# Minibinder variants against a Bacillales methyltransferase

The target is a methyltransferase from Bacillales.

Target sequence: MYIKGGGKIICFEPHWISNMASYLLDGEKQSEFIQLGVLQKLFESDTQRNGKDGNIGMKIPIYLSELGVKNIECRVSDKVNFLDSNMHHNDKNDLYQSLKEEGIAGDPGDKQQFVERLIARGLTYDNALAQYEAALRFFKAFHLHSFLVYAPNMKITFGEIEC

Starting minibinder: MSLILVIREDPLGGLSVENLDEGLIIPGLSKEDARELREMIREIEENPRISSRQIRRLADLVERLYRAYRRRQR

The predicted pose of the binder on its target:
């Protein structure tokens, strides 16, 4: 009788900055509504402050290899959401509401509060202000009749664990 | 959302599942539960259209199995 020692590990982790880069809003300049450089600094500051690592989905394979996990495989799982301005109204409204519910183009709210929260998270005033202005522009530009493509992804890592 | 699962087989084909993020351990899944879990994982591995909703469903399945396990221990 064979006893196969070990098991399988499966990790599903996001990669925050790549997901922030995965939007296209038709009719807008990307650089004006998403501040990728600022967001990357923010996520790095979060790691230093509280250990939340927005790169974890890219690091998992390395960590598993260092721990001796065998037969490591890496996949990317995603869904492309296309808000088509021409789609049937009920379907369009459902998708639009779903995207807003996931935080797409969220209302940044009060400027002073938004900027203070980002400064507390380690951004400079100028970078926090730039992010506020981008978030406000995104909020104002995104509407039910927009063309938006949003293609988030999840990093999936499989491995075998020896007993 | 993060989800890290460790799935182990015993020599008789039974499964146990550990959710490392939540610290949840479910030993000895029934044959029906093991089949359901294997199928959901296979669908994720084979389908490039996997969404955060499908991953949430997997997490929900694991949580449901854990609750059922806790009830059986009484």
């Amino acid at each position: 009788m064979y006893i196969k020692g070990g098991g399988k590990i499966i990790c599903f982790e996001p990669h925050w900055i790549s997901n922030m880069a995965s939007y296209l809003l038709d009719g807008e300049k990307q650089s004006e509504f998403i501040q990728l450089g600022v967001l990357q600094k923010l996520f790095e500051s979060d790691t230093q402050r509280n250990g939340k690592d927005g790169n974890i989905g890219m690091k998992i394979p390395i960590y598993l290899s260092e721990l001796g996990v065998k037969n490591i495989e890496c996949r990317v799982s995603d869904k492309v959401n296309f808000l088509d301005s021409n789609m049937h109204h009920n379907d369009k409204n459902d998708l639009y509401q779903s995207l807003k519910e996931e935080g797409i183009a969220g209302d940044p709210g009060d400027k002073q509060q938004f900027v203070e929260r980002l400064i507390a998270r380690g951004l400079t005033y100028d970078n926090a202000l730039a992010q506020y202005e981008a978030a406000l522009r995104f909020f104002k530009a995104f509407h039910l009749h927009s063309f938006l493509v949003y293609a988030p992804n999840m990093k999936i890592t499989f491995g075998e664990i020896e007993c | 959302m993060s989800l890290i699962l460790v799935i182990r087989e015993d020599p008789l084909g039974g499964l146990s599942v550990e959710n490392l993020d939540e610290g949840l351990i479910i030993p000895g899944l029934s044959k029906e539960d093991a089949r359901e879990l294997r199928e959901m994982i296979r669908e994720i591995e084979e389908n490039p259209r996997i969404s955060s909703r499908q991953i949430r469903r997997l997490a929900d399945l694991v949580e449901r199995l854990y609750r059922a396990y806790r009830r059986r221990q009484r």

All structures and binding effects described here are computed predictions, not measurements.

## E45V

The starting design is the first baseline. Its Glu45, in the first helix, forms a salt bridge with target Lys8, lies against Phe158 and hydrogen-bonds to Arg75 through the backbone. With valine there, computed binding is about the same, and the baseline stays. The variant cannot be placed reliably, but the salt bridge appears to contribute little.

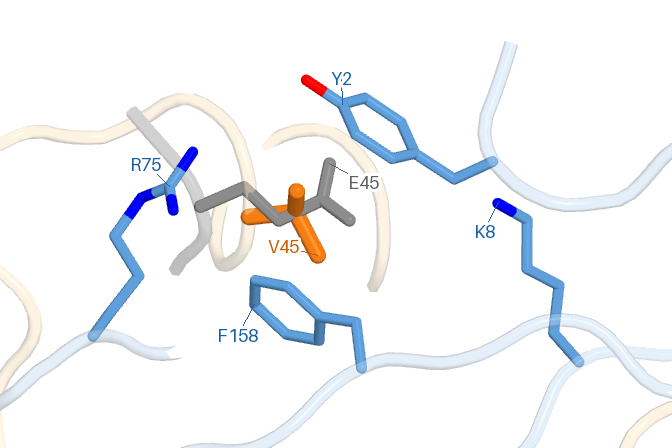
E45V beside target Lys8, Arg75 and Phe158, with the old side chain gray, the new one orange and target residues blue. Each close-up shows one of several predicted models, with close polar atoms joined by dashes; a bond that most other predictions lack is treated as absent in the text.

## S2K

Binder Ser2, just before the first strand, hydrogen-bonds to target Glu13. Lysine sends computed binding down and is dropped. Although its charge complements Glu13, the variant's pose is uncertain. A short hydroxyl side chain may suit this spacing better than a long, flexible one.

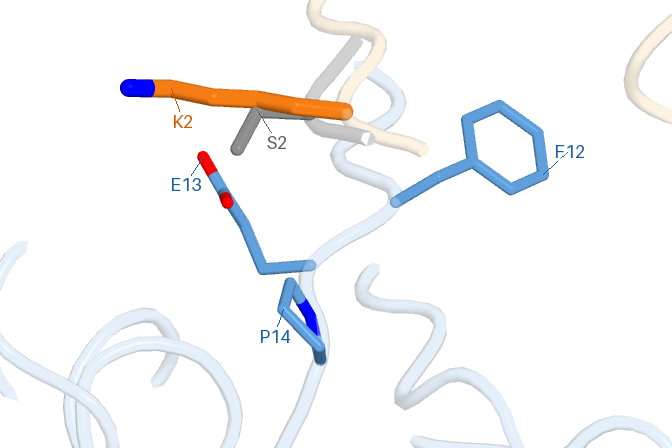
S2K near target Phe12, Glu13 and Pro14.

## M1V + V6K + E45A

Binder Met1 grazes target Phe12, Pro14 and Met154, strand residue Val6 rests on Ile9 and Ile161, and Glu45 pairs with Lys8. Computed binding goes down, leaving the baseline in place. No dependable pose emerges. Putting a charge against hydrophobic Ile9 and Ile161 is a plausible cause, though V6K is not tested alone.

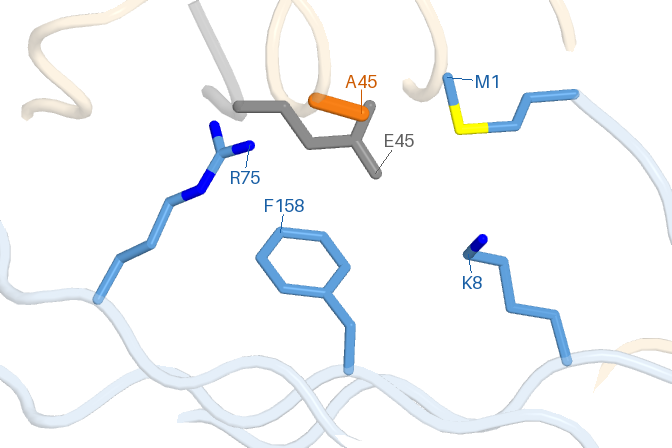
E45A with target Met1, Lys8, Arg75 and Phe158.

## I7N + I44K + L58M

Binder Ile7 pairs its backbone with target Lys8, while Ile44 brushes Phe12 and Leu58, in the second helix, sits against that ring. This variant also takes computed binding down and is discarded. Its placement is unclear, but replacing isoleucines with polar residues could weaken both the binder's core and its hydrophobic face.

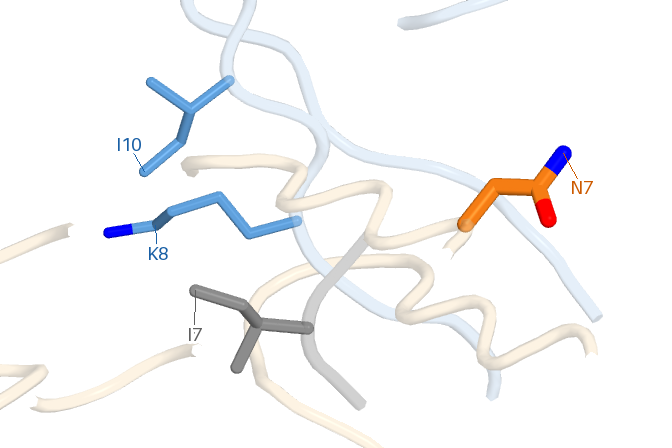
I7N near target Lys8 and Ile10, with the variant overlaid on the baseline's pose.

## S52D

Ser52, in the binder's second helix, has no lasting contact with the target. Computed binding goes up with aspartate, and this variant becomes the baseline. Asp52 hydrogen-bonds to target Ser77 and lies against Lys79, while binder Ile50 gains contact with Phe158. A carboxylate probably suits this polar loop because it accepts hydrogen bonds and complements the lysine's charge.

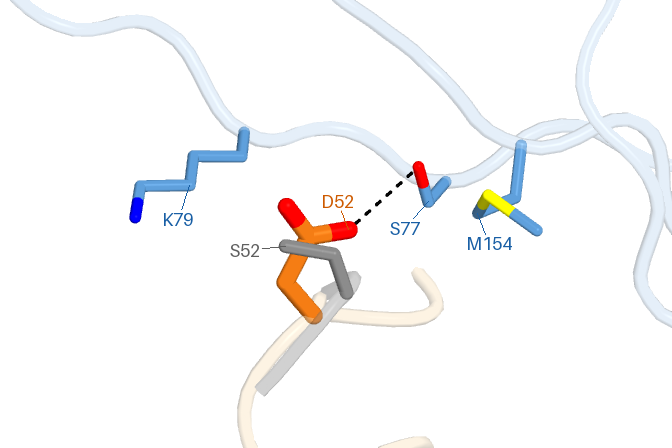
S52D beside target Ser77, Lys79 and Met154, with the earlier binder overlaid on the variant's pose.

## V6M + I41V + P48E

Binder Val6 contacts target Ile9 and Ile161, Ile41 in the first helix meets Ile10, and loop residue Pro48 just reaches Arg75. Computed binding goes down sharply, so none of the substitutions is kept. There is no trustworthy pose to examine. Methionine may fit the strand less well than compact, β-branched valine, but the other changes could contribute.

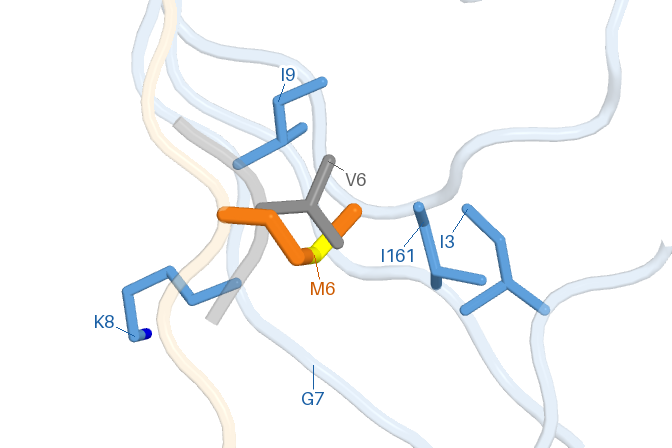
V6M near target Ile3, Lys8, Ile9 and Ile161.

## V6M + L58M

Methionines replace binder Val6, which faces target Ile9 and Ile161, and Leu58, which faces Phe12. Again computed binding goes far down, and the baseline holds. The pose is unresolved. Both steep losses share V6M, though L58M has also appeared in a weaker-ranked variant. Hydrophobicity alone seems insufficient without the appropriate shape.

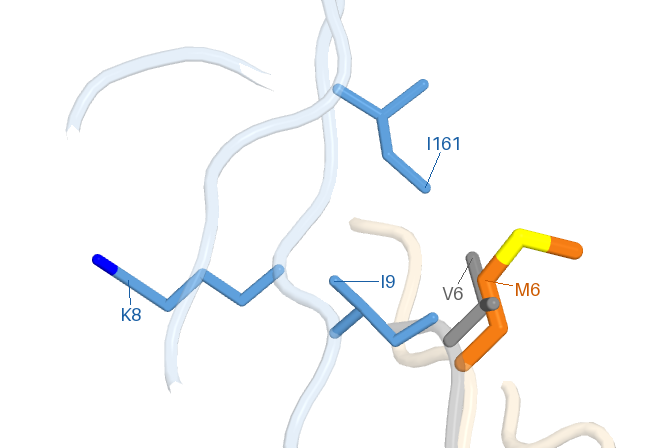
V6M with target Lys8, Ile9 and Ile161.

## L3F + I44M

Binder Leu3 meets target Phe12 through both backbone hydrogen bonding and its side chain, and Ile44 now rests on Phe158. The pair drives computed binding steeply down and is set aside. With no reliable pose, crowding of Phe12 by another ring is only a guess, and the loss of Ile44's branched shape could matter as much.

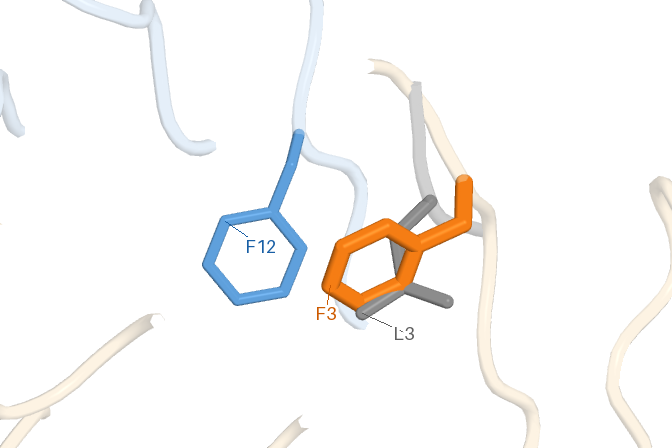
L3F beside target Phe12.

## E9H + L58Y

Glu9, on the binder's first strand, shares a backbone hydrogen bond with target Gly6, and Leu58 leans on Phe12. Computed binding goes down by a wide margin, and the baseline is unchanged. The model finds no convincing arrangement. Histidine retains the backbone groups, so bulky, hydroxyl-bearing tyrosine next to Phe12 is the more natural suspect, though unproven.

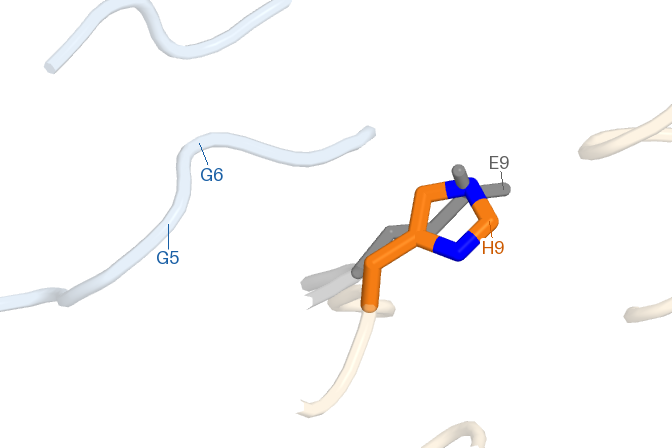
E9H near target Gly5 and Gly6.

## E45T + I50P

Binder Glu45 contacts target Lys8, Arg75 and Phe158. Loop residue Ile50 lies against Arg75, Ile156 and Phe158 and pairs its backbone with Asp78. Together the substitutions move computed binding up, and both enter the baseline.

Thr45 gives up the salt bridge but keeps the Arg75 backbone bond and Phe158 contact. Pro50 retains its partners except Phe158. Elsewhere, binder Leu5 gains side-chain contact with Ile10, Ile55 reaches Ile156, Ile44 shifts from Phe158 to Phe12, and Asp52 loses its bond to Ser77. Proline may stiffen the loop and help the hydrophobic face settle, but neither substitution can be credited separately.

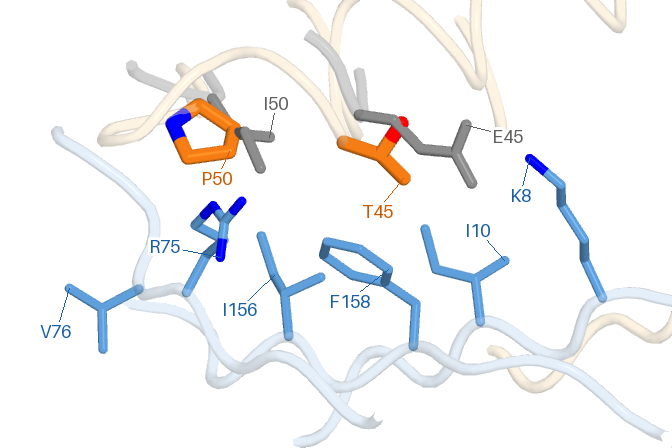
E45T + I50P among target Lys8, Ile10, Arg75, Val76, Ile156 and Phe158.

## L3G + L5V + S51L

Binder Leu3 and Leu5 engage target Phe12 and Ile10, respectively, through backbone and side chain alike. Loop residue Ser51 skims Asp78. Computed binding goes down heavily, and the variant is abandoned. Its pose is uncertain, but glycine and valine both remove hydrophobic surface, and glycine probably loosens the strand as well.

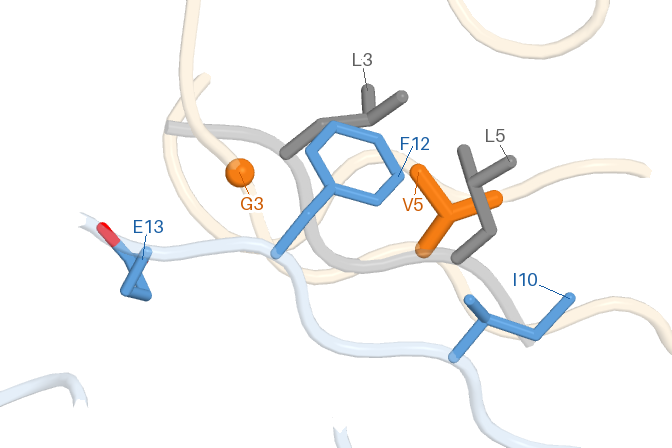
L3G and L5V opposite target Ile10, Phe12 and Glu13.

## I4L

Ile4, on the binder's first strand, rests against target Ile9 and Cys11. Its isomer leucine brings computed binding down, so isoleucine stays. Leu4 still meets Cys11 but loses Ile9. Branching at the β-carbon likely matters here, both favoring a strand and placing atoms close to Ile9.

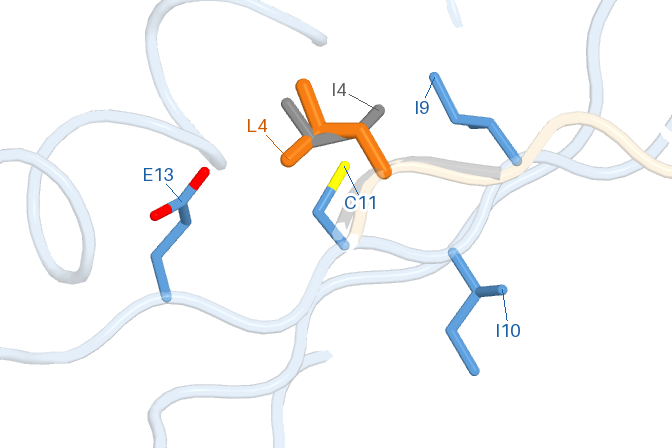
I4L with target Ile9, Ile10, Cys11 and Glu13.

## L3M + N47A + P48R

Binder Leu3 engages target Phe12. In the loop between the helices, Asn47 makes a backbone hydrogen bond to Arg75, which Pro48 touches lightly. Up goes computed binding, and all three substitutions are carried forward.

Met3 and Ala47 preserve the old contacts, and Arg48 only brushes Arg75 and Val76. The new hydrogen bonds come from neighbors: binder Arg49 reaches the backbone of Ser77, and Asp52 pairs its backbone with Asp78. A better-seated loop may explain the gain, although Met3 could also contribute.

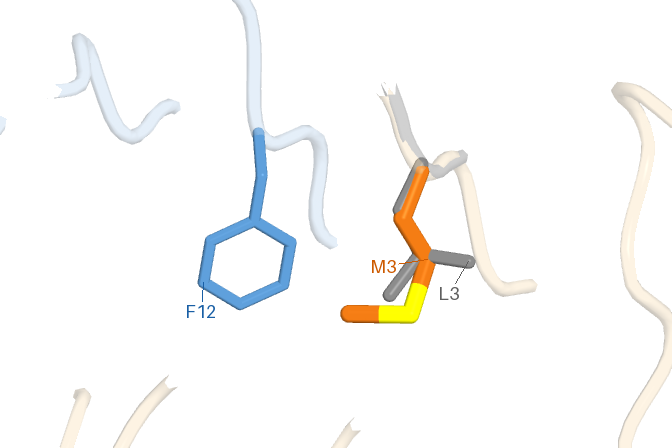
L3M beside target Phe12.

## D21T + R64Y

Binder loop residue Asp21 sits near the like-charged target Glu13, while Arg64 in the second helix has no persistent partner on the target. Computed binding goes up, making this the new baseline. Neither new residue contacts the target consistently, and Asp52 loses its backbone-to-backbone pairing with Asp78. Relief of charge repulsion is a reasonable explanation, but an indirect effect of Tyr64 cannot be excluded.

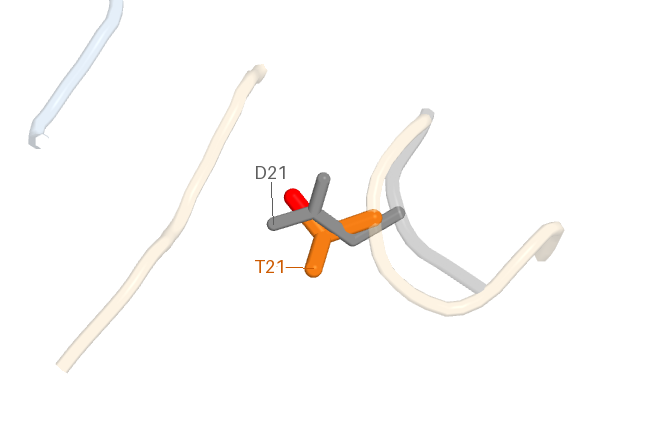
D21T, with no target residue close enough to be drawn.

## I41V

Binder Ile41 now lies against target Lys8 and Ile10. Shortening it to valine leaves computed binding essentially level, and the baseline is retained. Val41 has no consistent target contact, which suggests that this packing is dispensable.

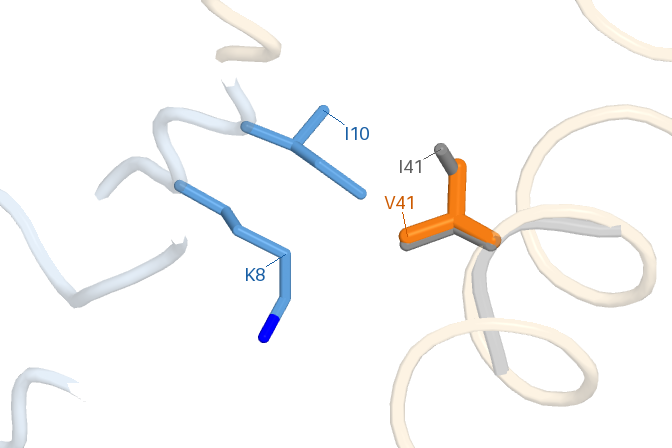
I41V near target Lys8 and Ile10.

## I41V + R48V

Valines replace binder Ile41, next to target Lys8 and Ile10, and Arg48, at the fringe of Arg75. This time computed binding goes down, and neither is kept.

Val41 only grazes Lys8, and Val48 still skims Arg75. Binder Arg49 loses its hydrogen bonds to the Val76 and Ser77 backbone, and Asp52 its remaining backbone bond to Asp78. New contacts from binder Ile44 to Ile156 and Ile55 to Met154 do not compensate. Since I41V alone is neutral, R48V is the likelier cause, perhaps by changing the loop's conformation.

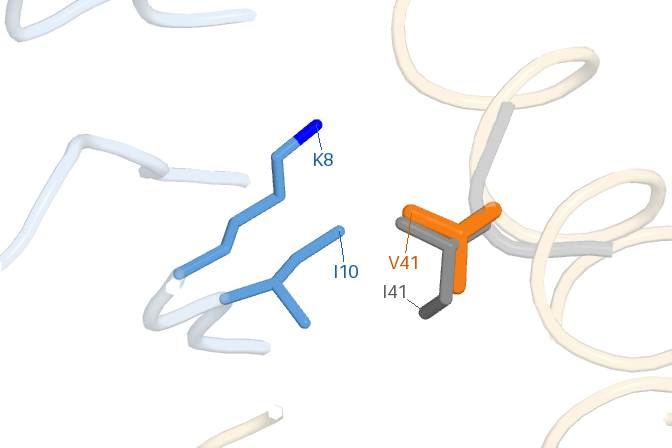
I41V with target Lys8 and Ile10.

## S30E + R67E

Neither binder Ser30, in a loop, nor Arg67, in the second helix, makes regular contact with the target. Computed binding hardly moves with glutamate at both, so the baseline stands. The new side chains also stay off the interface, where added negative charge seems to matter little.

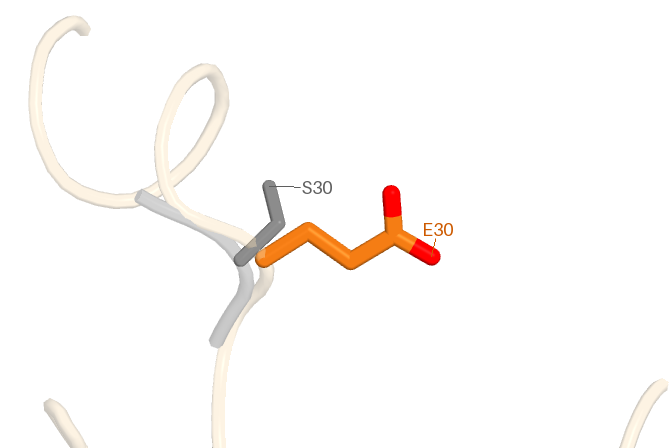
S30E, with no target residue within drawing range.

## I4T + L61H

Binder Ile4 contacts target Ile9 and Cys11, whereas Leu61 in the second helix has no stable target contact. Computed binding holds about steady, and the pair is not adopted. Thr4 keeps both partners, His61 gains none, and binder Ile41 slips off Lys8. Threonine is β-branched like isoleucine, supporting the idea that shape matters more than hydrophobicity at position 4.

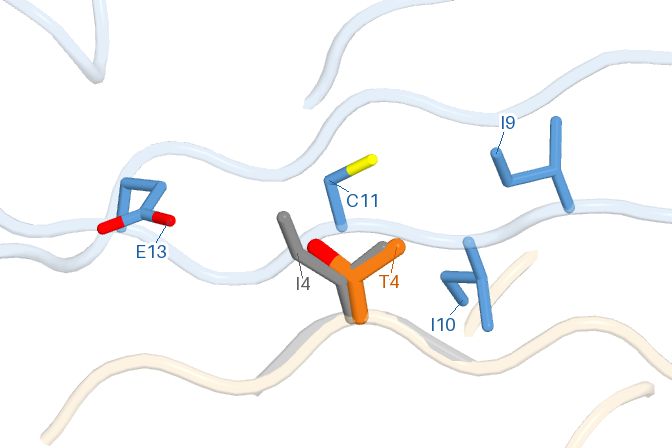
I4T beside target Ile9, Ile10, Cys11 and Glu13.

## I41F

Phenylalanine replaces binder Ile41 against target Lys8 and Ile10. There is no clear change in computed binding, and the baseline remains. Phe41 touches the same residues, so this position appears to accept larger and smaller hydrophobic side chains without rewarding either.

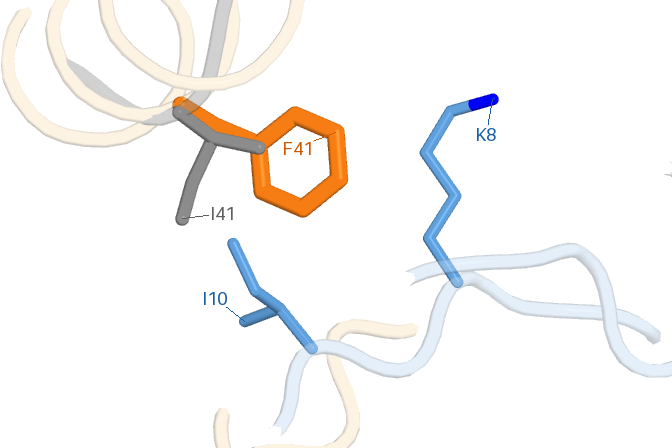
I41F next to target Lys8 and Ile10.

## The resulting design

The best design is the baseline reached with D21T + R64Y, and it carries L3M + D21T + E45T + N47A + P48R + I50P + S52D + R64Y. Its computed binding is far above the starting design's, and its interface is modelled with confidence.

Final sequence: MSMILVIREDPLGGLSVENLTEGLIIPGLSKEDARELREMIREITEARRPSDRQIRRLADLVEYLYRAYRRRQR

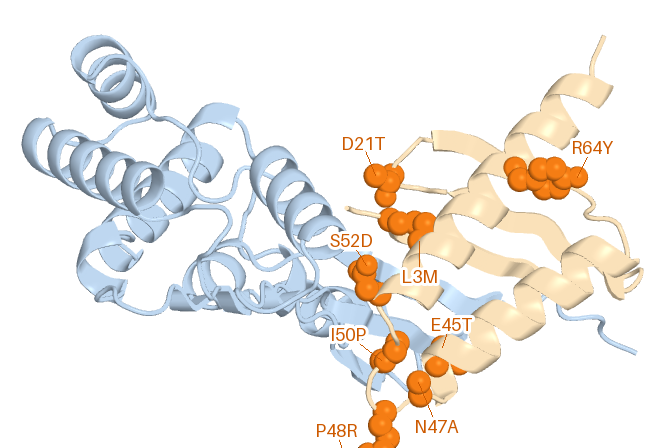
The final complex, with the target pale blue, the binder pale orange and side chains that differ from the start as orange spheres.

## What this target wants

The predictions favor a binder strand that pairs through positions 3, 5 and 7 with target Phe12, Ile10 and Lys8. They favor serine at 2 for Glu13, methionine or leucine at 3, leucine at 5, and β-branched residues at 4 and 6 against Ile9, Cys11 and Ile161. From the helices, aliphatic Ile44, Ile55 and Leu58 cover target Phe12, with Ile55 also reaching Ile156. Position 41 is more forgiving.

The other favored anchor follows target Arg75 through Lys79. Binder Thr45, Ala47, Pro50 and Asp52 hydrogen-bond there through their backbones, Arg49 binds the target's backbone, and Asp52 places a negative charge by Lys79. Thr45 also covers Phe158, with no apparent need for a salt bridge to Lys8.

The clearest substitutions to avoid are lysine at 2 and leucine at 4. Evidence from combined substitutions also argues against long side chains at 6, glycine or phenylalanine at 3, valine at 48, replacing Ile44 or Leu58, and keeping an acid at 21 near target Glu13.